Engineer: The target is a type II toxin-antitoxin system PemK/MazF family toxin from Lactobacillus acetotolerans. Its site mixes greasy helix and strand surfaces with a polar, lysine-bearing loop. How does a 65-residue minibinder satisfy both?

Target: MVKPNDIIIATIGFIDIDMSKQRPVLILQIIGKYYYVFPITSKYKNKSQFIKKHRYCKIKDWEEIGLVKPSWIDIGHLVKINKDKALNENINPIATLSTDDITRLADFILDNNPKIKIQEQFPYKNK

Starting binder: MTLEEAEEEFKEVAKELGKKNKNPDGTVDYSKLFKDIYEKLGKKFSLKRIKILLLKFFPYFLDFN

Predicted starting complex, target first:
Amino acid sequence: MVKPNDIIIATIGFIDIDMSKQRPVLILQIIGKYYYVFPITSKYKNKSQFIKKHRYCKIKDWEEIGLVKPSWIDIGHLVKINKDKALNENINPIATLSTDDITRLADFILDNNPKIKIQEQFPYKNK
Amino acid sequence: MTLEEAEEEFKEVAKELGKKNKNPDGTVDYSKLFKDIYEKLGKKFSLKRIKILLLKFFPYFLDFN
Repeated sequence: MVKPNDIIIATIGFIDIDMSKQRPVLILQIIGKYYYVFPITSKYKNKSQFIKKHRYCKIKDWEEIGLVKPSWIDIGHLVKINKDKALNENINPIATLSTDDITRLADFILDNNPKIKIQEQFPYKNK
Repeated sequence: MTLEEAEEEFKEVAKELGKKNKNPDGTVDYSKLFKDIYEKLGKKFSLKRIKILLLKFFPYFLDFN
């Protein structure tokens, strides 16, 4: 049902400061019991110029694929999500990236050459 | 060859080249990785296809750490 390049709703975020919440995430791959995702945000406005330029990749076709507002893919971390903790048993994608946006994301990563690490679904900010 | 066989070949080449193109801090140098992948597979896959497969197999580059 869920496949690479689908967008689903998942709960992620820092557990020790109560920053976990449901948000859209981009599925890159499904390996075993895990989804590997980039978070998606619509809260672009108040980010630093560095983050805007180097971490947030615009989904240009957001309206065509059925998202309700302008959205960006956050390539700062690749989040590892356990399927058993993701949500109910009937996860349906809310959208799928266009081929143009898939290519644009790849180009964004290659152009910025980011230092990406795998992050747990519910990390601790203050460890 | 089938689509599944082509993706498996890409996956194996990409894993090998991901190990080769690690930065000193253990993260991946994606610019160098892409250059090496394209050099090895550019006759079999279009540039656009390689970019799509890079994202599809992206976690495999990181899980080898």

Analyst: Each variant mutates the best binder so far, which is the template, and is compared with it. All structures and binding effects here are computed predictions, not laboratory measurements.

Engineer: Take tyrosine 30 to aspartate. The binder's ring lies against the target's Ile109, and its backbone hydrogen-bonds to Asn113.

Analyst: Predicted affinity falls sharply, and no reliable bound arrangement emerges. A carboxylate probably pays heavily to shed water beside that nonpolar surface.

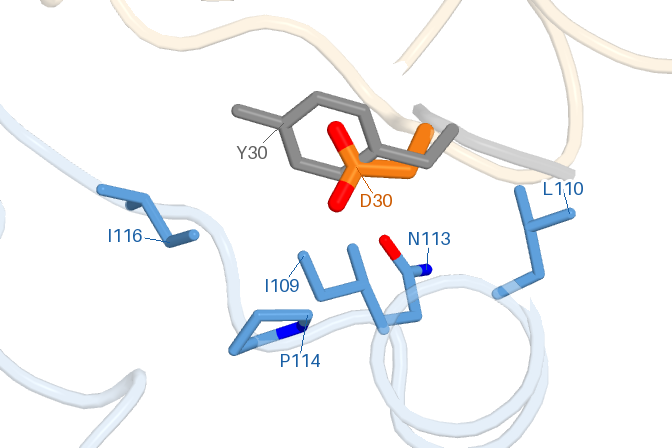
Tyrosine 30 to aspartate near Ile109 and Asn113, with the old side chain gray, the new one orange and target residues blue. The close-ups each come from a single predicted structure, whose polar contacts are dashed; the text follows the consensus of the predictions, so the two can differ.

Engineer: What about aspartate 63 to asparagine? The aspartate hydrogen-bonds to the target's Tyr36 and rests on it and Ile118.

Analyst: The prediction hardly moves. Asparagine only grazes Ile118, so the charge and hydrogen bond seem dispensable here.

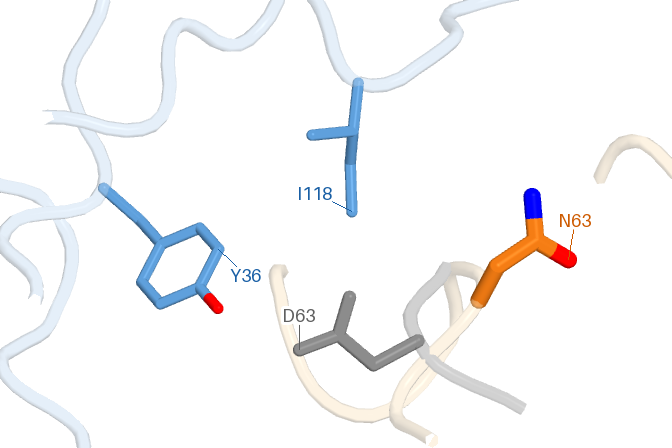
Aspartate 63 to asparagine near Tyr36 and Ile118.

Engineer: And asparagine 23 to arginine, in a binder loop that just brushes the target's Lys115?

Analyst: The calculation favors it, making this the template. Arginine lies along Lys115 and hydrogen-bonds to the target's Asn113 and the backbone of Asn113 and Pro114. Its length probably brings donors within reach of that loop.

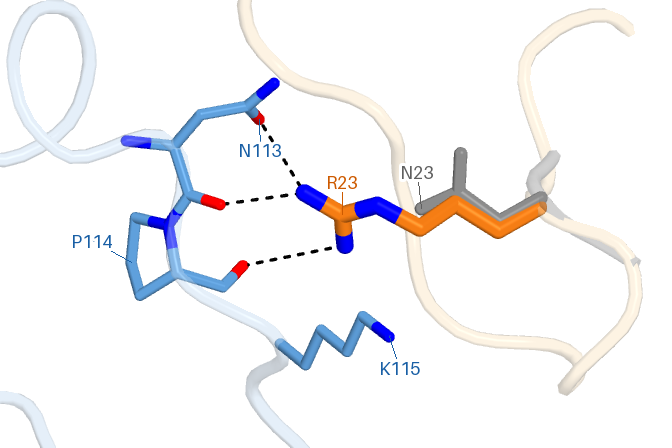
Asparagine 23 to arginine near Asn113, Pro114 and Lys115.

Engineer: Try lysine 51 to phenylalanine, leucine 55 to tyrosine and leucine 62 to phenylalanine. On the target, the lysine meets Ala106 and salt-bridges Asp107; position 55 covers Ile102, Leu105 and Ala106; position 62 covers Leu78, Ile116 and Ile118.

Analyst: They are strongly disfavored by the calculation, which finds no convincing complex. Losing the salt bridge or crowding the target's helix with rings could each explain it.

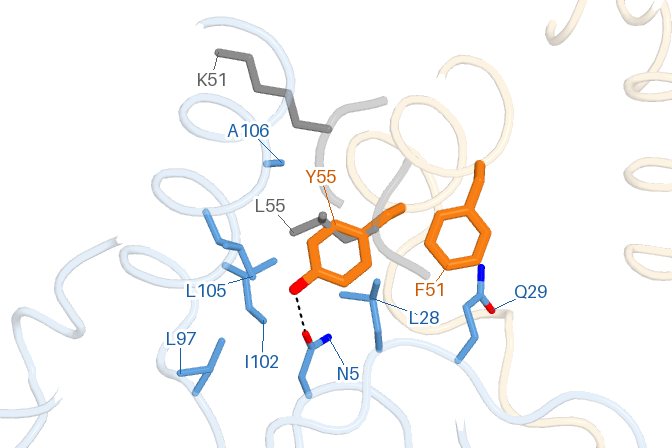
Leucine 55 to tyrosine and lysine 51 to phenylalanine near Ile102, Leu105 and Ala106.

Engineer: Consider leucine 54 to phenylalanine, lysine 56 to leucine and phenylalanine 58 to isoleucine. Position 54 touches the target's Leu110; 56 touches Pro4 and bonds through its backbone to Gln29; 58 sits among Leu28, Phe38, Ile109 and Ile116.

Analyst: Predicted affinity stays about level. The binder's Phe54 and Leu56 preserve the old contacts, while Ile58 retains only the target's Leu28. Gains and losses may cancel.

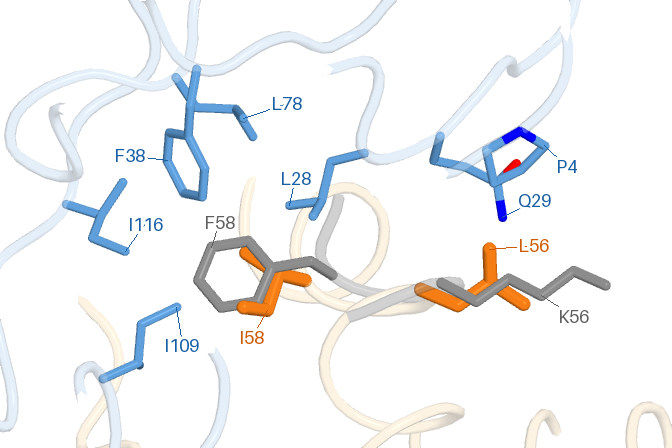
Phenylalanine 58 to isoleucine and lysine 56 to leucine near Pro4, Leu28 and Phe38.

Engineer: How does leucine 62 to tryptophan fare, against the target's Leu78, Ile116 and Ile118?

Analyst: The calculation is indifferent. Tryptophan meets the same residues, suggesting room for bulk but no reward.

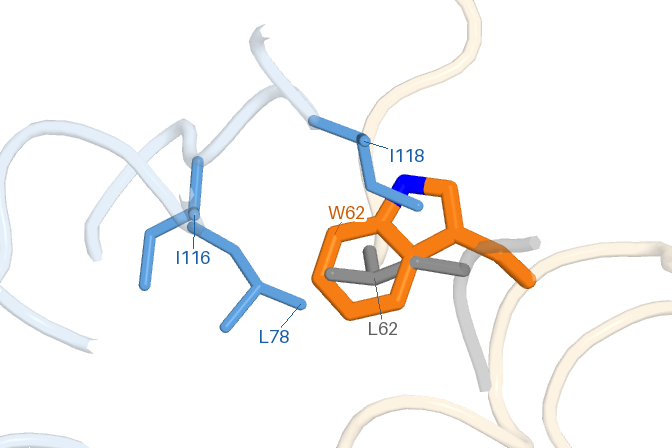
Leucine 62 to tryptophan near Leu78, Ile116 and Ile118.

Engineer: Now arginine 23 to glutamine, threonine 27 to tryptophan and tyrosine 60 to methionine. Arginine bonds to the target's loop, threonine touches its Lys115 and Lys117, and tyrosine covers its Ile31.

Analyst: Predicted affinity falls steeply. Glutamine finds no lasting partner, tryptophan keeps only Lys115, and methionine scarcely reaches Ile31. Contact thins at every mutated position, so the cost may be shared.

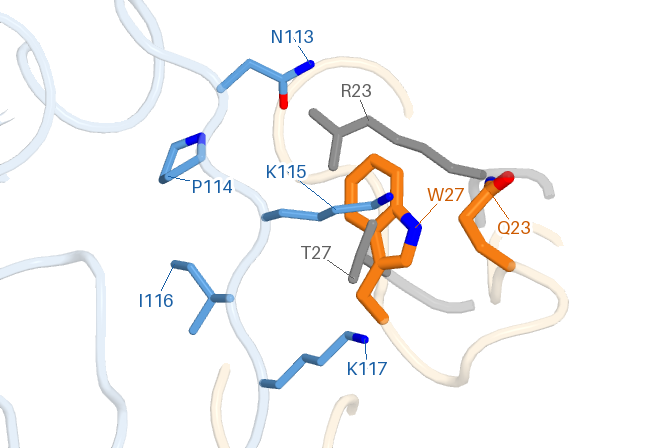
Threonine 27 to tryptophan and arginine 23 to glutamine near Asn113, Lys115 and Lys117.

Engineer: Suppose arginine 23 to leucine, threonine 27 to serine and aspartate 63 to glutamate. The first two hold that same target loop; the aspartate meets Tyr36 and Ile118 and now salt-bridges Lys80.

Analyst: This set is disfavored by the calculation. Glutamate keeps those partners, but leucine and serine touch only Lys115. A looser hold on the loop is the likelier cause.

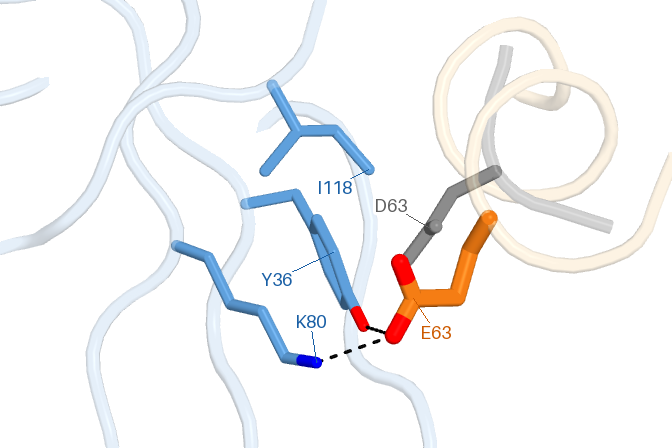
Aspartate 63 to glutamate near Tyr36, Lys80 and Ile118.

Engineer: What of aspartate 25 to proline, lysine 48 to isoleucine and aspartate 63 to methionine? The aspartates pair with the target's Lys115 and Lys80, respectively; the lysine skims Thr99, Asp100 and Thr103.

Analyst: There is a large fall in predicted affinity. Proline grazes the target's Ile116, isoleucine grazes Thr103, and methionine moves to Ile31. Both salt bridges go, as do the binder's Arg23 hydrogen bonds, perhaps because proline distorts their shared loop.

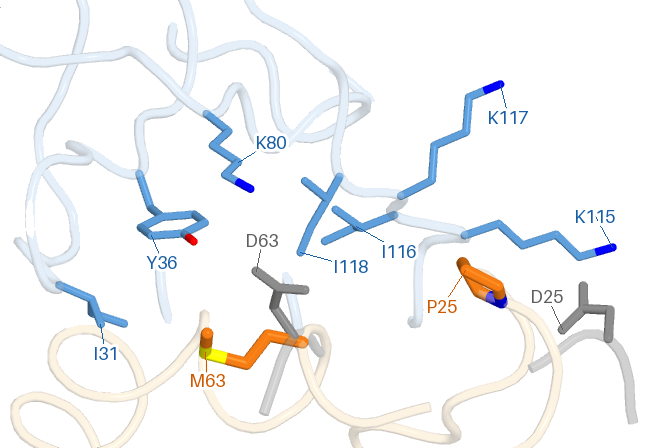
Aspartate 63 to methionine and aspartate 25 to proline near Ile31, Lys80 and Lys115.

Engineer: Take serine 31 to lysine, leucine 54 to phenylalanine and lysine 56 to leucine. Serine hydrogen-bonds to the target's Asn113; the others meet Leu110, and Pro4 and Gln29, respectively.

Analyst: Predicted affinity rises, and all three enter the template. Lysine rests on Asn113, phenylalanine spans the target's Ile109 and Leu110, and leucine keeps the old contacts. Broader nonpolar coverage may help, though no mutation is isolated.

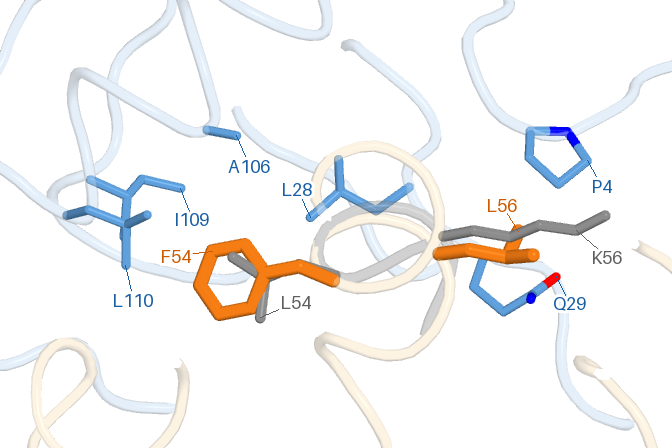
Lysine 56 to leucine and leucine 54 to phenylalanine near Pro4, Ile109 and Leu110.

Engineer: And lysine 32 to glutamine, phenylalanine 58 to isoleucine and leucine 62 to valine? The lysine has no regular partner, the ring occupies the target's Phe38 pocket, and leucine touches Leu78 and Ile118.

Analyst: Little changes in the prediction. Glutamine stays free, isoleucine keeps the target's Leu28 and Ile109, and valine adds Ile116 and Lys117, possibly offsetting the missing ring.

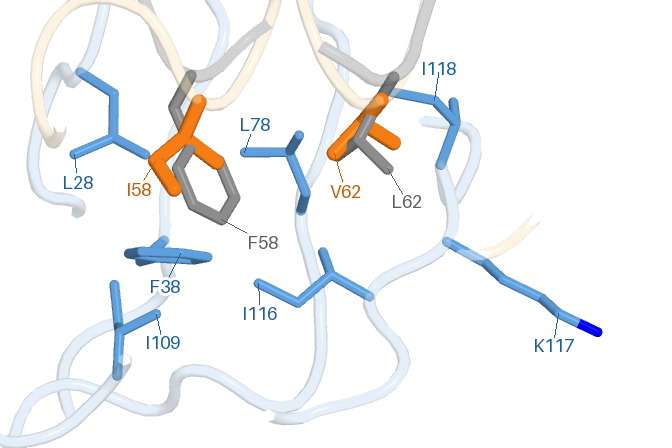
Phenylalanine 58 to isoleucine and leucine 62 to valine near Leu28, Ile109 and Ile116.

Engineer: Try aspartate 29 to threonine, lysine 31 to arginine and isoleucine 52 to threonine. Aspartate hydrogen-bonds to the target's Asn113, lysine leans on it, and isoleucine brushes Thr99 and Ile102.

Analyst: The calculation disfavors them. The new arginine bonds to the target's backbone at Leu110 and Asp111, but both threonines make only glancing contact, and the binder's Arg23 loses Asn113 and Lys115. Those losses may outweigh the new bonds.

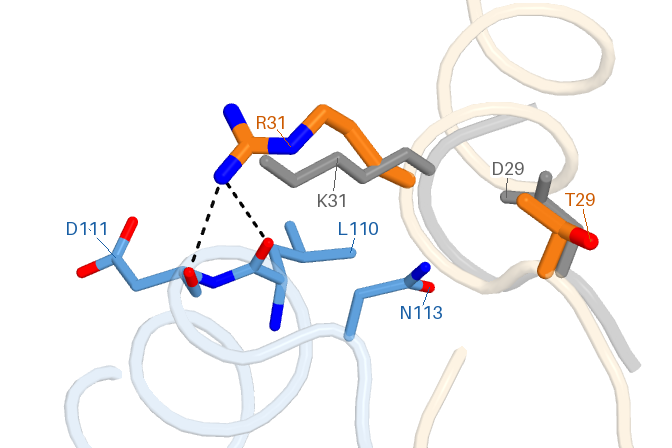
Lysine 31 to arginine and aspartate 29 to threonine near Leu110, Asp111 and Asn113.

Engineer: How about leucine 55 to arginine, tyrosine 60 to phenylalanine and aspartate 63 to glycine? Their target partners are Ile102, Leu105 and Ala106; Ile31; and Tyr36, Lys80 and Ile118.

Analyst: Down goes predicted affinity. Arginine hydrogen-bonds to the target's Asn5 and Leu28 backbone, phenylalanine adds Gln29, and glycine loses contact. Burying charge in a greasy patch may cost more than the bonds repay.

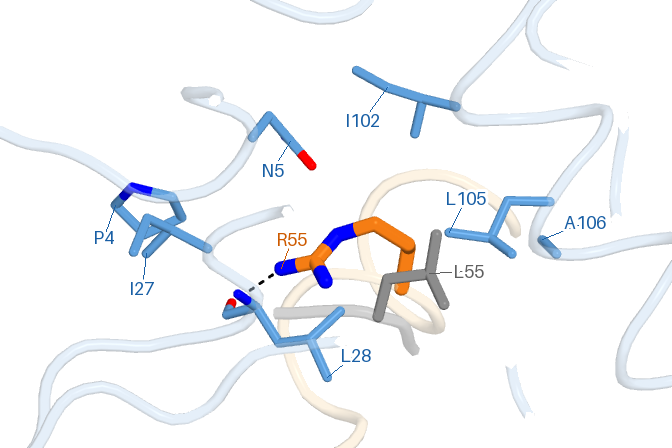
Leucine 55 to arginine near Asn5, Leu28, Ile102 and Leu105.

Engineer: Consider leucine 55 to isoleucine, phenylalanine 58 to leucine and tyrosine 60 to glutamate, facing the target's Ile102 patch, Phe38 pocket and Ile31, respectively.

Analyst: The calculation rates this about even. Isoleucine and glutamate retain their partners, while leucine keeps only Phe38. The pocket apparently tolerates a smaller hydrocarbon.

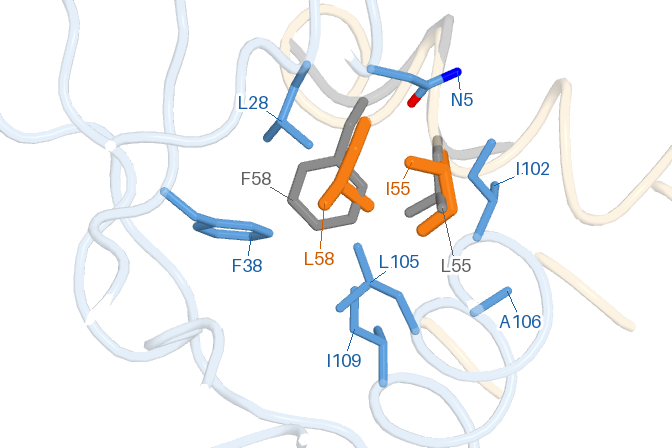
Leucine 55 to isoleucine and phenylalanine 58 to leucine near Phe38, Ile102 and Leu105.

Engineer: Now threonine 27 to lysine, lysine 31 to arginine and leucine 62 to isoleucine. On the target, these touch Lys115 and Lys117; Asn113; and Leu78 and Ile118.

Analyst: Predicted affinity falls. Isoleucine keeps its partners, but the new lysine loses Lys117, possibly through repulsion. Arginine again bonds to the target's Leu110 and Asp111 backbone while the binder's Arg23 loses contacts, hinting that the arginines interfere.

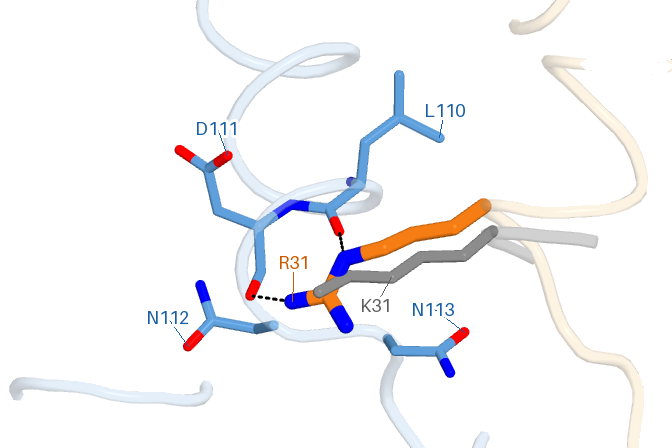
Lysine 31 to arginine near Leu110, Asp111 and Asn113.

Engineer: What about tyrosine 30 to leucine, leucine 55 to isoleucine and leucine 62 to valine? Tyrosine meets the target's Ile109, Ile116 and Asn113; the leucines cover the Ile102 patch, and Leu78 and Ile118.

Analyst: This variant is favored by the calculation and becomes the template. The binder's Leu30 keeps the backbone bond to Asn113 and rests on Pro114, isoleucine holds its patch, and valine trades Leu78 for Ile116. The binder's Asp25 swaps its salt bridge for a backbone bond to Lys117, and Arg23 loses its Asn113 bonds. Compact side chains may seat better, though credit cannot be divided.

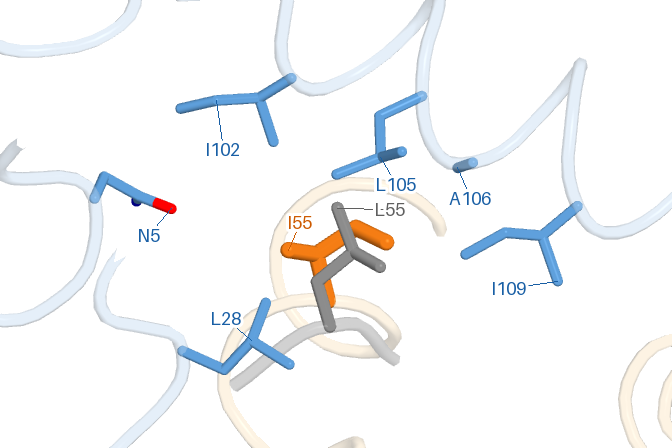
Leucine 55 to isoleucine near Ile102, Leu105 and Ala106.

Engineer: And phenylalanine 58 to tyrosine? The ring now sits among the target's Phe38, Leu78, Ile109 and Ile116.

Analyst: Predicted affinity falls sharply. The neighbors are unchanged, so contacts alone don't explain it. Most likely the hydroxyl is buried without a hydrogen-bond partner.

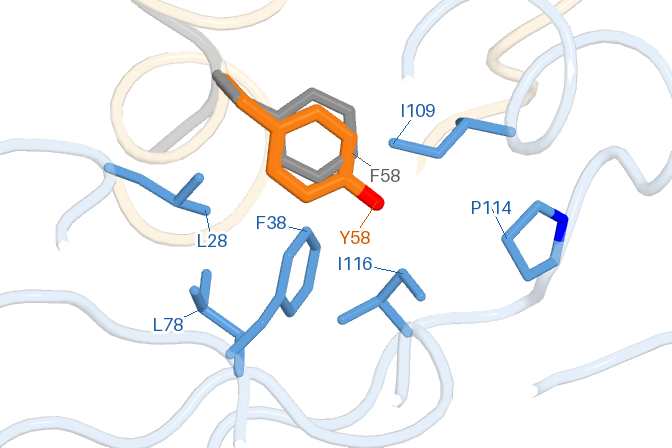
Phenylalanine 58 to tyrosine near Phe38, Leu78, Ile109 and Ile116.

Engineer: Try leucine 30 to phenylalanine, where leucine touches the target's Pro114 and bonds through its backbone to Asn113.

Analyst: It is disfavored by the calculation, although the ring adds the target's Ile109 and Ile116 and the binder's Arg23 regains its hydrogen bonds. The binder's Asp25 loses its bond to Lys117, and Phe58 loses Leu78, so the bulk may shift the fit.

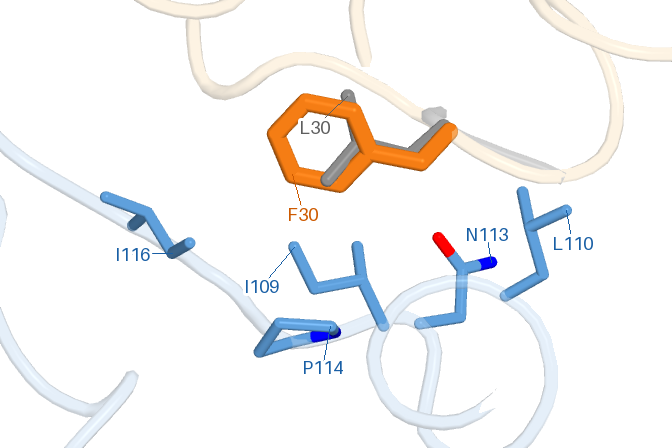
Leucine 30 to phenylalanine near Ile109, Pro114 and Ile116.

Engineer: What does leucine 56 to lysine do? Leucine touches the target's Pro4, with a backbone bond to Gln29.

Analyst: Predicted affinity is essentially unchanged. Lysine loses Pro4 but keeps the backbone bond, suggesting this side chain matters little.

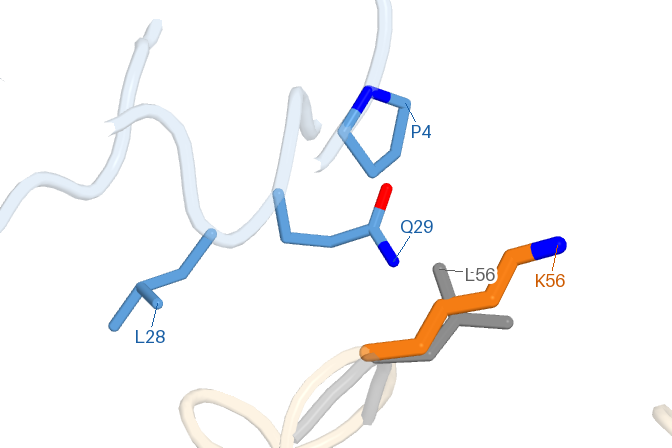
Leucine 56 to lysine near Pro4 and Gln29.

Engineer: Which design comes out best?

Analyst: The template carrying Arg23, Leu30, Lys31, Phe54, Ile55, Leu56 and Val62. Its predicted affinity is far above the start's, and its modelled interface is confident.

Final binder: MTLEEAEEEFKEVAKELGKKNKRPDGTVDLKKLFKDIYEKLGKKFSLKRIKILFILFFPYFVDFN

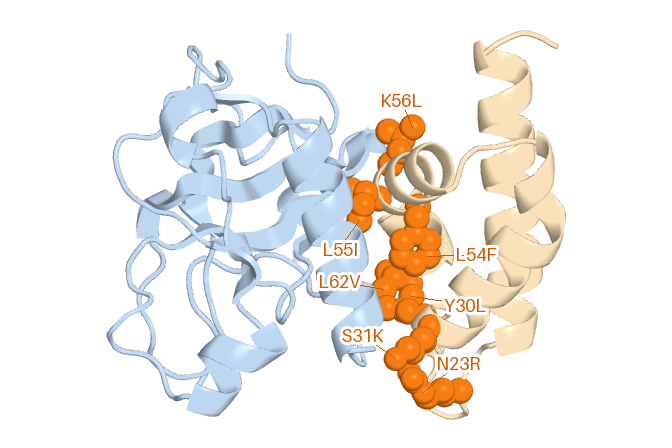
The final complex, with the target pale blue, the binder pale orange and side chains differing from the start as orange spheres.

Engineer: So what does this target want?

Analyst: The predictions favor a hydrocarbon core: binder Phe58 in the target's Phe38 pocket, Ile55 or leucine against Ile102, Leu105 and Ala106, and Phe34 and Phe54 over Leu110. At binder position 30 they prefer leucine to phenylalanine, while 62 accepts nonpolar side chains of varied size and 56 is permissive.

Around that core, the favored binder keeps Arg23, Asp25, Thr27, Asp29 and Lys31 along the target's loop from Asn113 to Lys117, and Lys51 paired with the target's Asp107. Of these, only arginine's benefit is isolated.

The predictions argue against aspartate at binder position 30 and tyrosine at 58. Less certainly, since they come with other mutations, they discourage arginine at 31, arginine or tyrosine at 55, and proline at 25. Extra contacts alone do not ensure higher predicted affinity.